Biochemist: The target is a bacterial DUF1858 domain-containing protein.

Target sequence: MSAQITLDTQIEDLVKNYPEAVGFLTRHGIRCIRCGEPLWCSLGELLDQDGVDDPHQLVTELNDFLKRK

Starting antibody Fv: VH: QVQLQQSGAEVKKPGSSVKVSCKASGGSSDDLKISWVRQAPGQGLEWMGGIISSLGITNYAQKFQGRVTITADESTSTAYMELSSLRSEDTAVYYCAQKESGSSGLAYWGKGTLVTVSS VL: SYVLTQPPSASGTPGQRVAISCSGSNSNIGRRYVHWYQQLPGAAPKLLIYSNNKRPSGVPDRFSGSNSGTSASLAISRLQSEDEADYYCAALDSSLNALVFGGGTKVTVL

Predicted complex (target, then binder):
């Protein structure tokens, strides 16, 4: 049904369409929102900024998490 | 395929305002993510600001803060850019460009609206 | 004027490879994706490369993008006469909270 999340997924779309993903990222120390608004970047850019070692693996885990719901 | 239809060319006097429209058609998304980019004659591209209509949020380049207002009407799939206190250096072609989900690039562009500011 | 620095021009003959550099900083290219736009004479810009090295549908594979550190490069292999255009790099800039463009590179096909 819903499109799979990728490194090109825009943070505004992630916040709007996948609120459970925001919680997942928060538990990994990754903040999608600044000053009450979504960051204006892609998920891949955000993960790189936060120094995530394996962004592809994190995205795989995120998609798996969303499928279990 | 998204098509962006912009309003026609305008000639304006210094100190006035201009409002350019950008109607999106042919897309599969109900969200307008529109950036406004201008190009003065013989010059490069300059981002002015953008809007994410579904969230009602805007972002403006600092240079234009206070003079530019970007709005959207989702019912007509139309974005607007209004630039006030016009000066001769505001003479430019004004483009709207749309971002799509799954890409941070500006995938679709209007043909541009020439705004000429002259006394 | 432009946050991202590009050479103002580049040239080649048909069949050659031309590369265009785009120099930025850690607030943009170093931590943000680079996009490239082609602007043919008299036309609106067109997305040529997105997310550093990805081509939209319909863009020939002779166009390629790459990044290293705070710099990016657009390469045009097997240069053709229709490639004569202006080319712009772009990226988000986190300190300006804005999309920034390079000054553009005019490619001439000799």
């Amino acid at each position: 049904m819903s499109a799979q999340i990728t490194l090109d997924t825009q943070i505004e779309d992630l916040v709007k369409n996948y609120p459970e993903a925001v919680g997942f990222l928060t538990r990994h120390g990754i903040r999608c929102i600044r000053c009450g608004e979504p960051l204006w970047c892609s998920l891949g850019e955000l993960l790189d900024q936060d120094g995530v070692d394996d962004p592809h693996q994190l995205v795989t885990e995120l998609n798996d998490f969303l499928k279990r719901k | 395929q998204v098509q962006l239809q912009q309003s026609g060319a305008e000639v304006k006097k210094p100190g006035s305002s201009v409002k350019v429209s950008c109607k999106a058609s042919g897309g599969s998304s109900d969200d307008l993510k529109i950036s406004w980019v201008r190009q003065a004659p013989g010059q490069g591209l300059e981002w002015m600001g953008g809007i994410i209509s579904s969230l009602g949020i805007t972002n403006y380049a600092q240079k234009f803060q206070g003079r530019v207002t970007i709005t959207a009407d989702e019912s007509t799939s139309t974005a607007y850019m209004e630039l006030s206190s016009l000066r001769s250096e505001d003479t430019a072609v004004y483009y709207c460009a749309q971002k799509e989900s799954g890409s941070s690039g500006l995938a679709y562009w209007g043909k541009g609206t020439l705004v000429t500011v002259s006394s | 004027s432009y946050v991202l620095t590009q050479p103002p021009s580049a040239s080649g003959t048909p069949g050659q490879r031309v590369a265009i550099s785009c120099s930025g900083s850690n607030s943009n290219i170093g931590r943000r994706y680079v996009h490239w736009y082609q602007q043919l004479p008299g036309a609106a810009p067109k997305l040529l490369i997105y997310s550093n090295n990805k081509r939209p549908s319909g863009v020939p594979d002779r166009f390629s993008g790459s990044n290293s550190g705070t710099s990016a490069s657009l390469a045009i292999s097997r240069l053709q006469s229709e490639d004569e255009a202006d080319y712009y790099c772009a990226a988000l800039d986190s300190s300006l909270n804005a999309l920034v463009f390079g000054g553009g590179t005019k490619v001439t096909v000799l």

Structural biologist: All the structures and binding effects here are computed predictions, not measurements.

Biochemist: Numbering each chain sequentially, what happens to affinity when heavy K33→Y is introduced?

Structural biologist: Predicted affinity falls sharply. This CDR-H1 lysine rests against target E12 and forms salt bridges with target E12 and D13. With tyrosine, the antibody has no reliable placement on the target. Those acids probably need a positive partner, so the starting design remains the baseline.

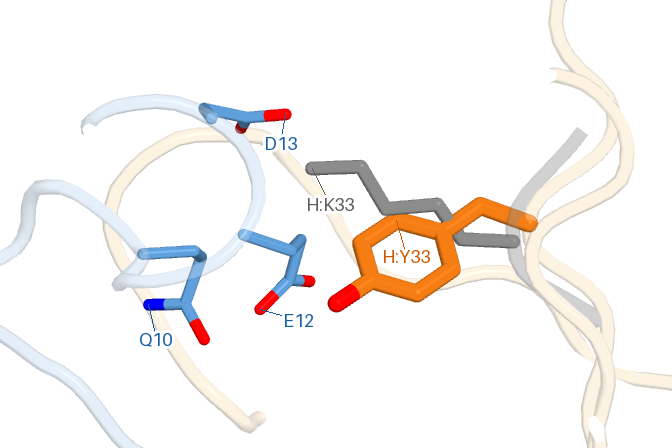
Heavy K33→Y overlaid on the earlier pose, with the old side chain in gray, the new one in orange and target Q10, E12 and D13 in blue. The close-ups each come from a single predicted structure, whose polar contacts are dashed; the description keeps to bonds found in a majority of the models.

Biochemist: Is binding stronger or weaker with heavy S104→G?

Structural biologist: Stronger, in the prediction. Serine and glycine at this CDR-H3 position both only graze target Q10, so the contacts don't explain the gain. Glycine may let the loop settle more comfortably. This design becomes the baseline.

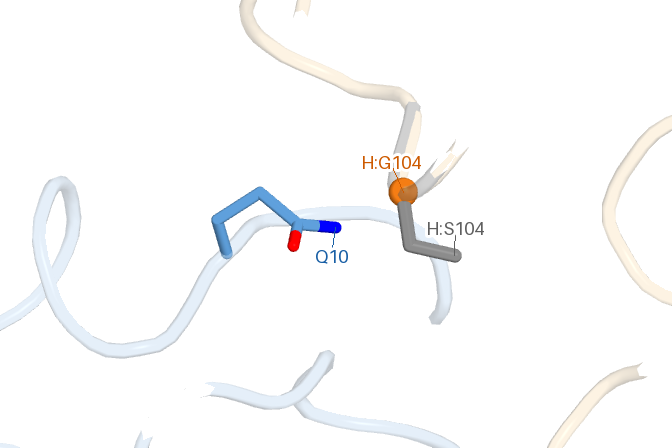
Heavy S104→G beside target Q10.

Biochemist: Would you call light R31→T/A98→W beneficial, detrimental or neutral?

Structural biologist: Beneficial, as modelled. In CDR-L1, light R31 only brushes target E45 and D48, whereas threonine packs against target D48. Light 98, in CDR-L3, makes no lasting target contact as either residue. Nearby, light L96 gains packing against target C41, L46 and Q49, while light R32 stops packing against target E45. The light loops may be seating better, but neither mutation can be credited alone. Both enter the baseline.

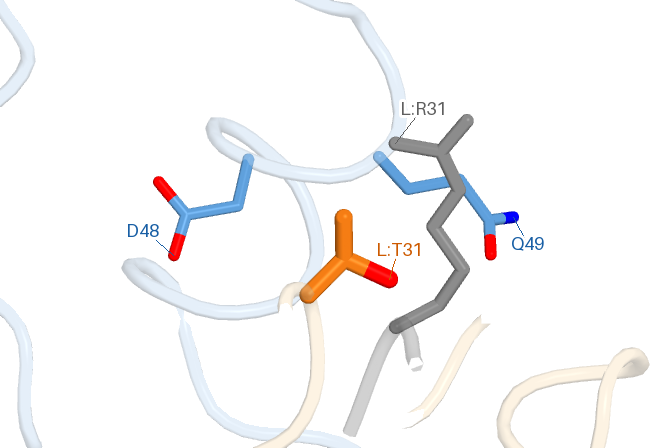
Light R31→T with target D48 and Q49.

Biochemist: What does heavy N59→R do to affinity?

Structural biologist: Computed affinity holds steady. Arginine keeps this CDR-H2 position against target W40 and adds a salt bridge to target E37. However, light L96 loses its packing against target L46, and light N97 loses its hydrogen bond to the target W40 backbone. The gain and losses may cancel, and the baseline keeps asparagine.

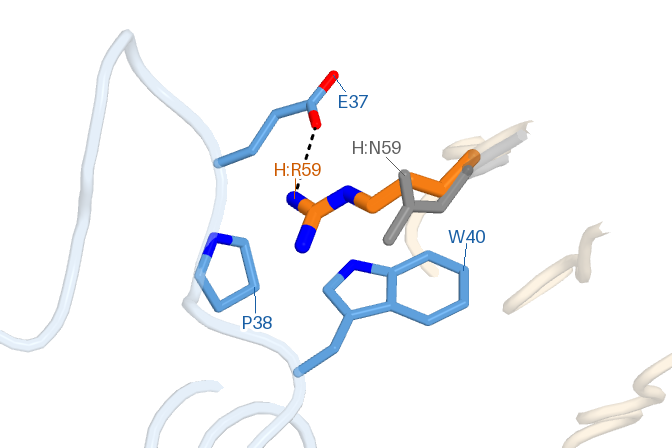
Heavy N59→R with target E37, P38 and W40.

Biochemist: Pick a word for binding with heavy G102→S: stronger or weaker?

Structural biologist: Stronger is the prediction. This CDR-H3 glycine skims target D8 and D13, and serine skims only target D8. The gains lie elsewhere: heavy S101 recovers a hydrogen bond to target D13 seen in the starting design, and light L96 forms a backbone-to-backbone hydrogen bond with target W40. Serine, being less flexible, may steady the loop. It joins the baseline.

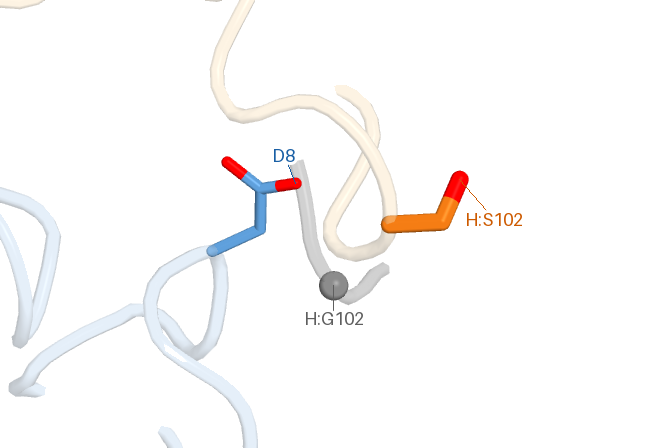
Heavy G102→S beside target D8.

Biochemist: Which label fits heavy K99→P/light L92→G: beneficial, detrimental or neutral?

Structural biologist: Severely detrimental, by prediction. Heavy K99 in CDR-H3 packs against target Q10, hydrogen-bonds to it and forms a salt bridge with target E12. Light L92 in CDR-L3 lies against target C41. The mutant has no dependable bound arrangement. Lost charge, lost packing or proline's backbone constraint could each contribute, and neither mutation is kept.

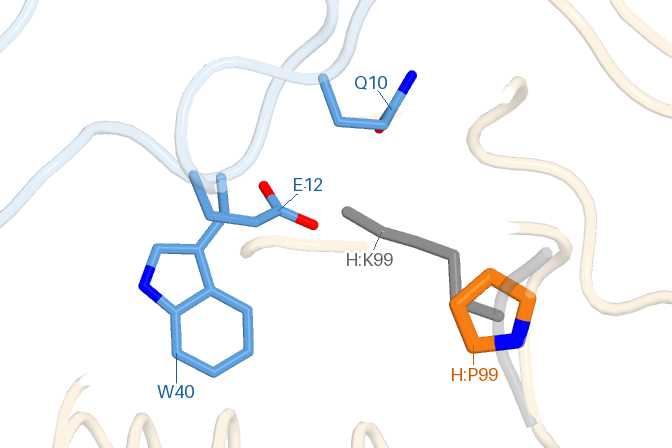
Heavy K99→P overlaid on the earlier pose, with target Q10, E12 and W40.

Biochemist: How does affinity respond to light S51→R?

Structural biologist: It is predicted to fall steeply. This CDR-L2 serine hydrogen-bonds to target D8. Arginine packs against that aspartate and forms a salt bridge with it, and light Y33 gains a hydrogen bond to it too. But light K54 loses its own bridge to target D8, light Y33 comes off target G44, and heavy I57 comes off target W40. Fitting the longer side chain seems to disturb the wider interface, so serine stays.

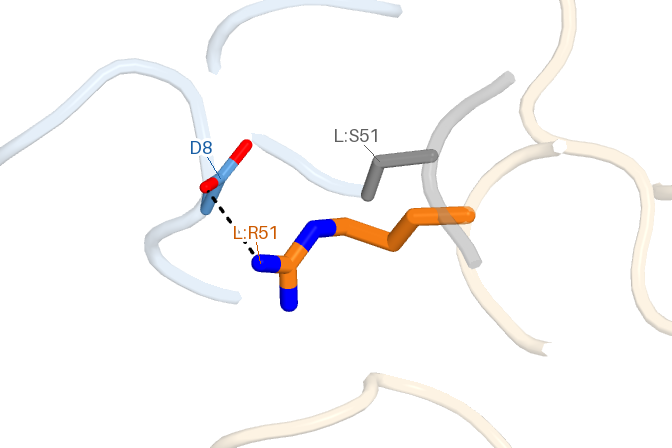
Light S51→R beside target D8.

Biochemist: Does heavy D31→E make binding stronger or weaker?

Structural biologist: Neither; predicted binding is about equal. The longer CDR-H1 side chain reaches target K16 for a salt bridge, but like aspartate it holds a negative charge near target D13. An exposed ion pair competes with water and may add little. The baseline is unchanged.

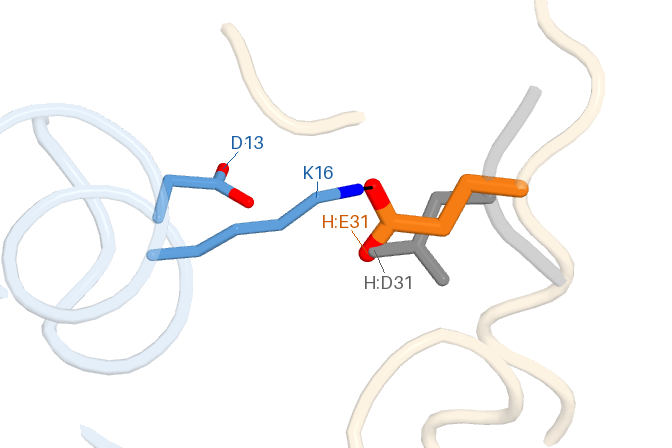
Heavy D31→E with target D13 and K16.

Biochemist: Is heavy G104→R beneficial, detrimental or neutral?

Structural biologist: Strongly detrimental in the model. Where glycine hardly meets target Q10, arginine packs against target Q10 and W40, hydrogen-bonds to the former and to the latter's backbone, and forms a salt bridge with target E12. Meanwhile, heavy K99 loses its packing against target Q10, and hydrogen bonds disappear from heavy S101 to target D13 and from light S51 to target D8. Arginine probably crowds established partners. Since glycine also beats serine, this position seems to favor minimal bulk, and glycine stays.

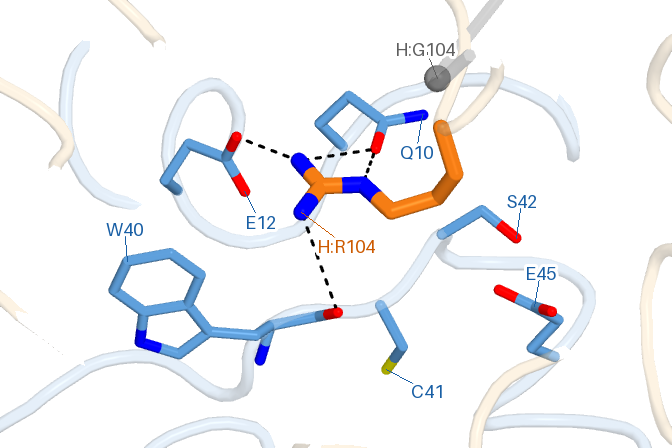
Heavy G104→R with target Q10, E12, W40, C41, S42 and E45.

Biochemist: What happens to affinity with light K54→N?

Structural biologist: Modelled affinity holds steady. The CDR-L2 lysine's salt bridge to target D8 goes, and asparagine finds no stable contact. That bridge appears dispensable, so its loss alone is unlikely to explain the light S51→R result. The baseline retains lysine.

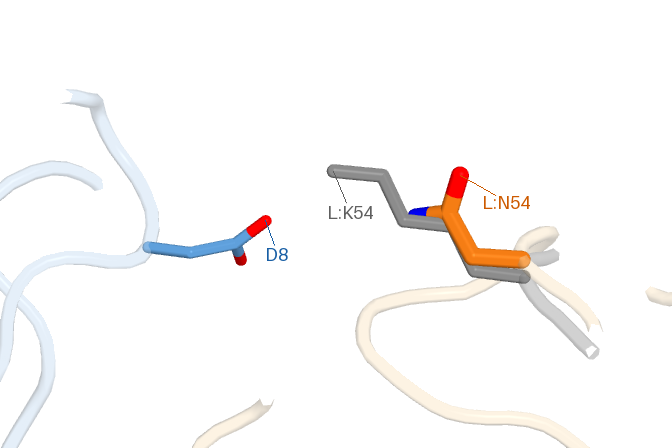
Light K54→N with target D8.

Biochemist: Stronger or weaker for heavy I57→L/light N97→D?

Structural biologist: Much weaker, as computed. Heavy I57 in CDR-H2 lies against target E37, P38 and W40, and leucine keeps only the first two. In CDR-L3, light N97 hydrogen-bonds to the target W40 backbone, whereas aspartate, whose charged side chain cannot donate a hydrogen bond, has no steady contact. Light L96 also loses its bond to that backbone, and packing is lost between light T31 and target D48 and between light Y33 and target S42. A looser hold around target W40 is a plausible cause, though the two mutations can't be separated. Both are dropped.

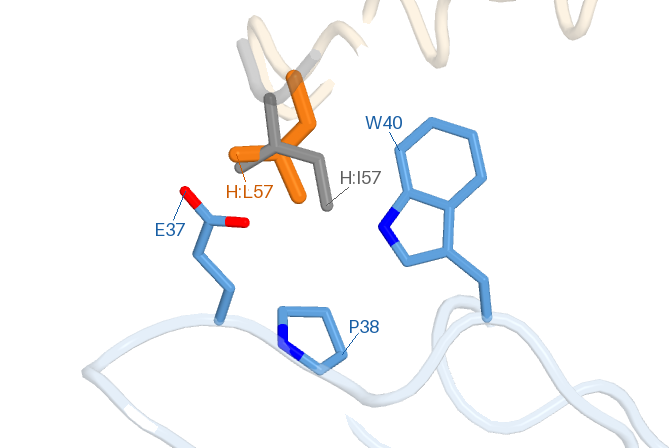
Heavy I57→L with target E37, P38 and W40.

Biochemist: Choose a label for heavy S101→K: beneficial, detrimental or neutral.

Structural biologist: Detrimental, according to the prediction. The CDR-H3 serine hydrogen-bonds to target D13, while lysine makes no persistent contact despite its complementary charge. The short hydroxyl probably suits the spacing better, and it is retained.

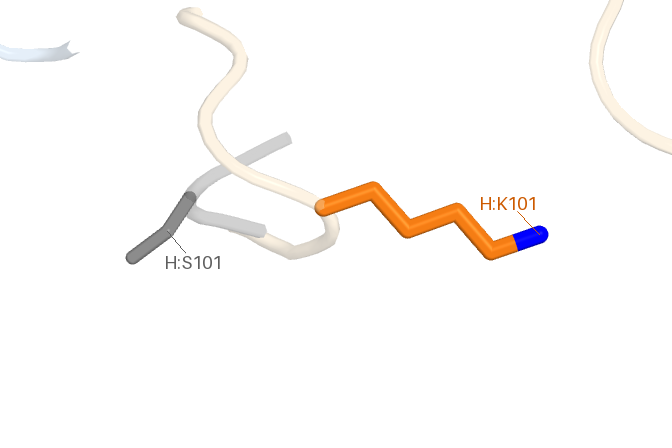
Heavy S101→K, with the old binder overlaid on the new pose.

Biochemist: Where does affinity go with heavy I52→D?

Structural biologist: Predicted affinity falls a long way. This CDR-H2 isoleucine packs against target E12 and W40, and with aspartate the complex cannot be placed with confidence. The mutation likely costs twice, removing a hydrophobic partner for the tryptophan and putting an acid beside the glutamate. Isoleucine stays.

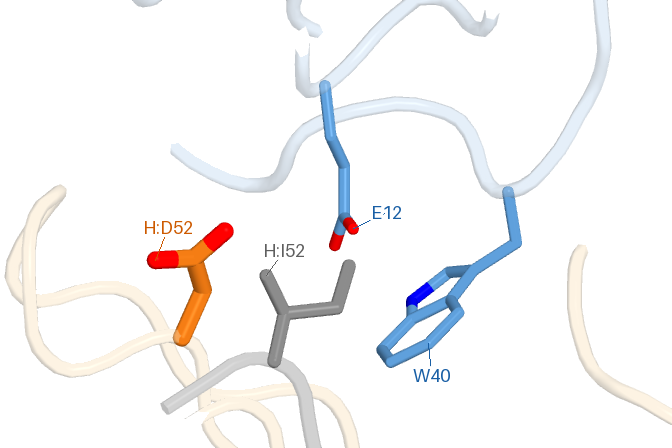
Heavy I52→D with target E12 and W40.

Biochemist: Does the heavy L55→S design bind more strongly or more weakly?

Structural biologist: More weakly, in the model. The CDR-H2 leucine leans on target E12 and K16, presumably along their carbon stems, and serine holds neither. Heavy K99 gains a hydrogen bond to the target W40 backbone, but light L96 and N97 lose theirs. Serine seems too small and polar to supply the packing, so it isn't adopted.

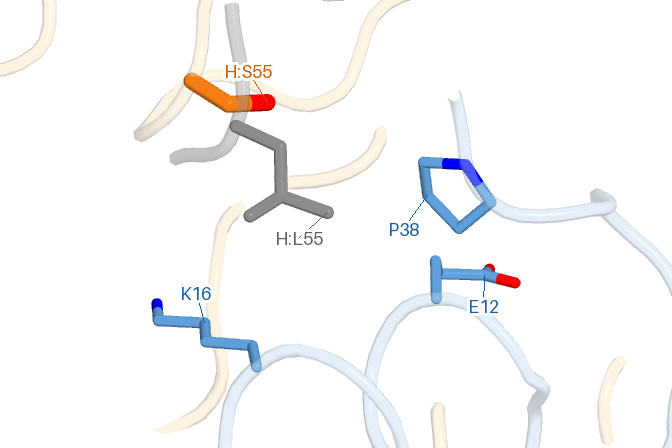
Heavy L55→S with target E12, K16 and P38.

Biochemist: And heavy T58→L: beneficial, detrimental or neutral?

Structural biologist: Detrimental, as predicted. This CDR-H2 threonine only grazes target E37 and W40, and leucine grazes just the tryptophan. Its neighbor, heavy I57, loses packing against target E37, which suggests an indirect effect on the loop's position. Threonine remains.

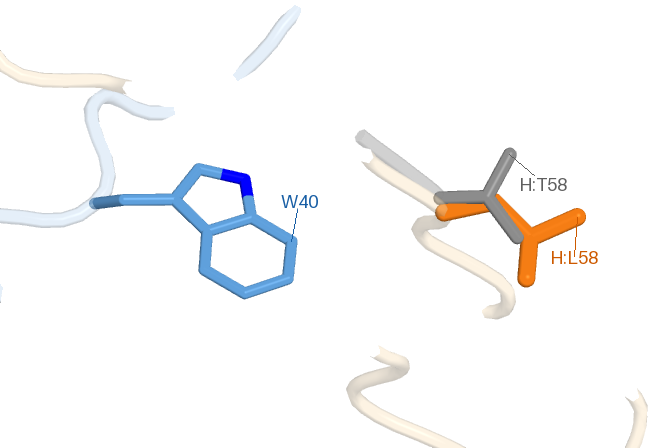
Heavy T58→L with target W40.

Biochemist: What becomes of affinity with heavy K99→G?

Structural biologist: Computed affinity falls drastically. Glycine removes the CDR-H3 side chain that engages target Q10 and pairs with target E12, and no trustworthy pose emerges. Unlike the earlier proline design, this one isolates the position, and both results fit a need for lysine's reach and charge. The baseline stands.

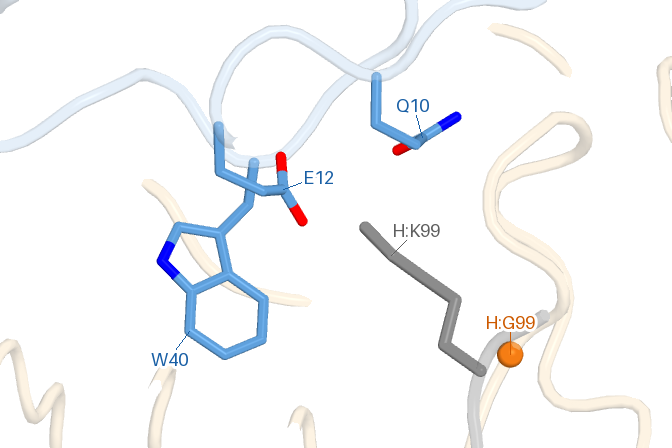
Heavy K99→G with target Q10, E12 and W40.

Biochemist: Which word suits binding with heavy N59→D, stronger or weaker?

Structural biologist: Far weaker, by prediction. Asparagine packs against target W40; aspartate hydrogen-bonds to it instead and brings negative charge close to target E37. Light R32 gains packing against target E45, as does light L92 against target W40. But heavy I57 comes off target W40, light T31 off target D48, and light Y33 off target S42. Since asparagine and arginine fare alike here, charge repulsion is a likely cause. Aspartate is not kept.

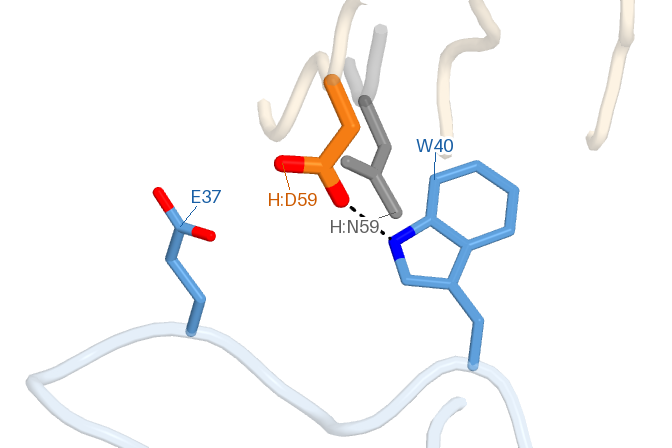
Heavy N59→D with target E37 and W40.

Biochemist: Which design is best overall?

Structural biologist: The one carrying heavy G102→S/S104→G and light R31→T/A98→W. It is predicted to bind far better than the starting design, and its interface is modelled with confidence.

Its sequence: VH: QVQLQQSGAEVKKPGSSVKVSCKASGGSSDDLKISWVRQAPGQGLEWMGGIISSLGITNYAQKFQGRVTITADESTSTAYMELSSLRSEDTAVYYCAQKESSSGGLAYWGKGTLVTVSS VL: SYVLTQPPSASGTPGQRVAISCSGSNSNIGTRYVHWYQQLPGAAPKLLIYSNNKRPSGVPDRFSGSNSGTSASLAISRLQSEDEADYYCAALDSSLNWLVFGGGTKVTVL

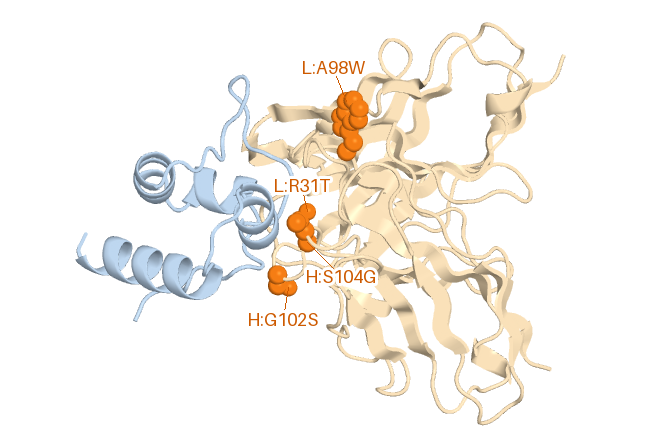
The whole final complex, with the target in pale blue, the binder in pale orange and the side chains that differ from the start as orange spheres.

Biochemist: What does this target want from a binder?

Structural biologist: The predictions favor lysines at heavy 33 and 99, facing the patch formed by target Q10, E12 and D13. They favor hydrophobic side chains in CDR-H2: heavy I52 against target E12 and W40, heavy L55 against target E12 and K16, and probably heavy I57 against target E37, P38 and W40. Short hydrogen-bonding serines suit heavy 101 and light 51, opposite target D13 and D8 respectively. CDR-H3 also does best with serine at heavy 102 and glycine at heavy 104.

In the best model, light L96 and N97 hold the target W40 backbone, light L92 and L96 cover target C41, and light T31, R32 and Y33 line the target helix bearing E45, D48 and Q49. Light T31 and W98 are supported only as a pair.

The predictions argue against acids at heavy 52 or 59, leucine at heavy 58, and long basic side chains at heavy 101, heavy 104 or light 51. Although this surface is acidic, none of the added salt bridges improves a design's predicted binding. The favored designs keep the two heavy-chain lysines and the packing around target W40, and refine the loops beside them.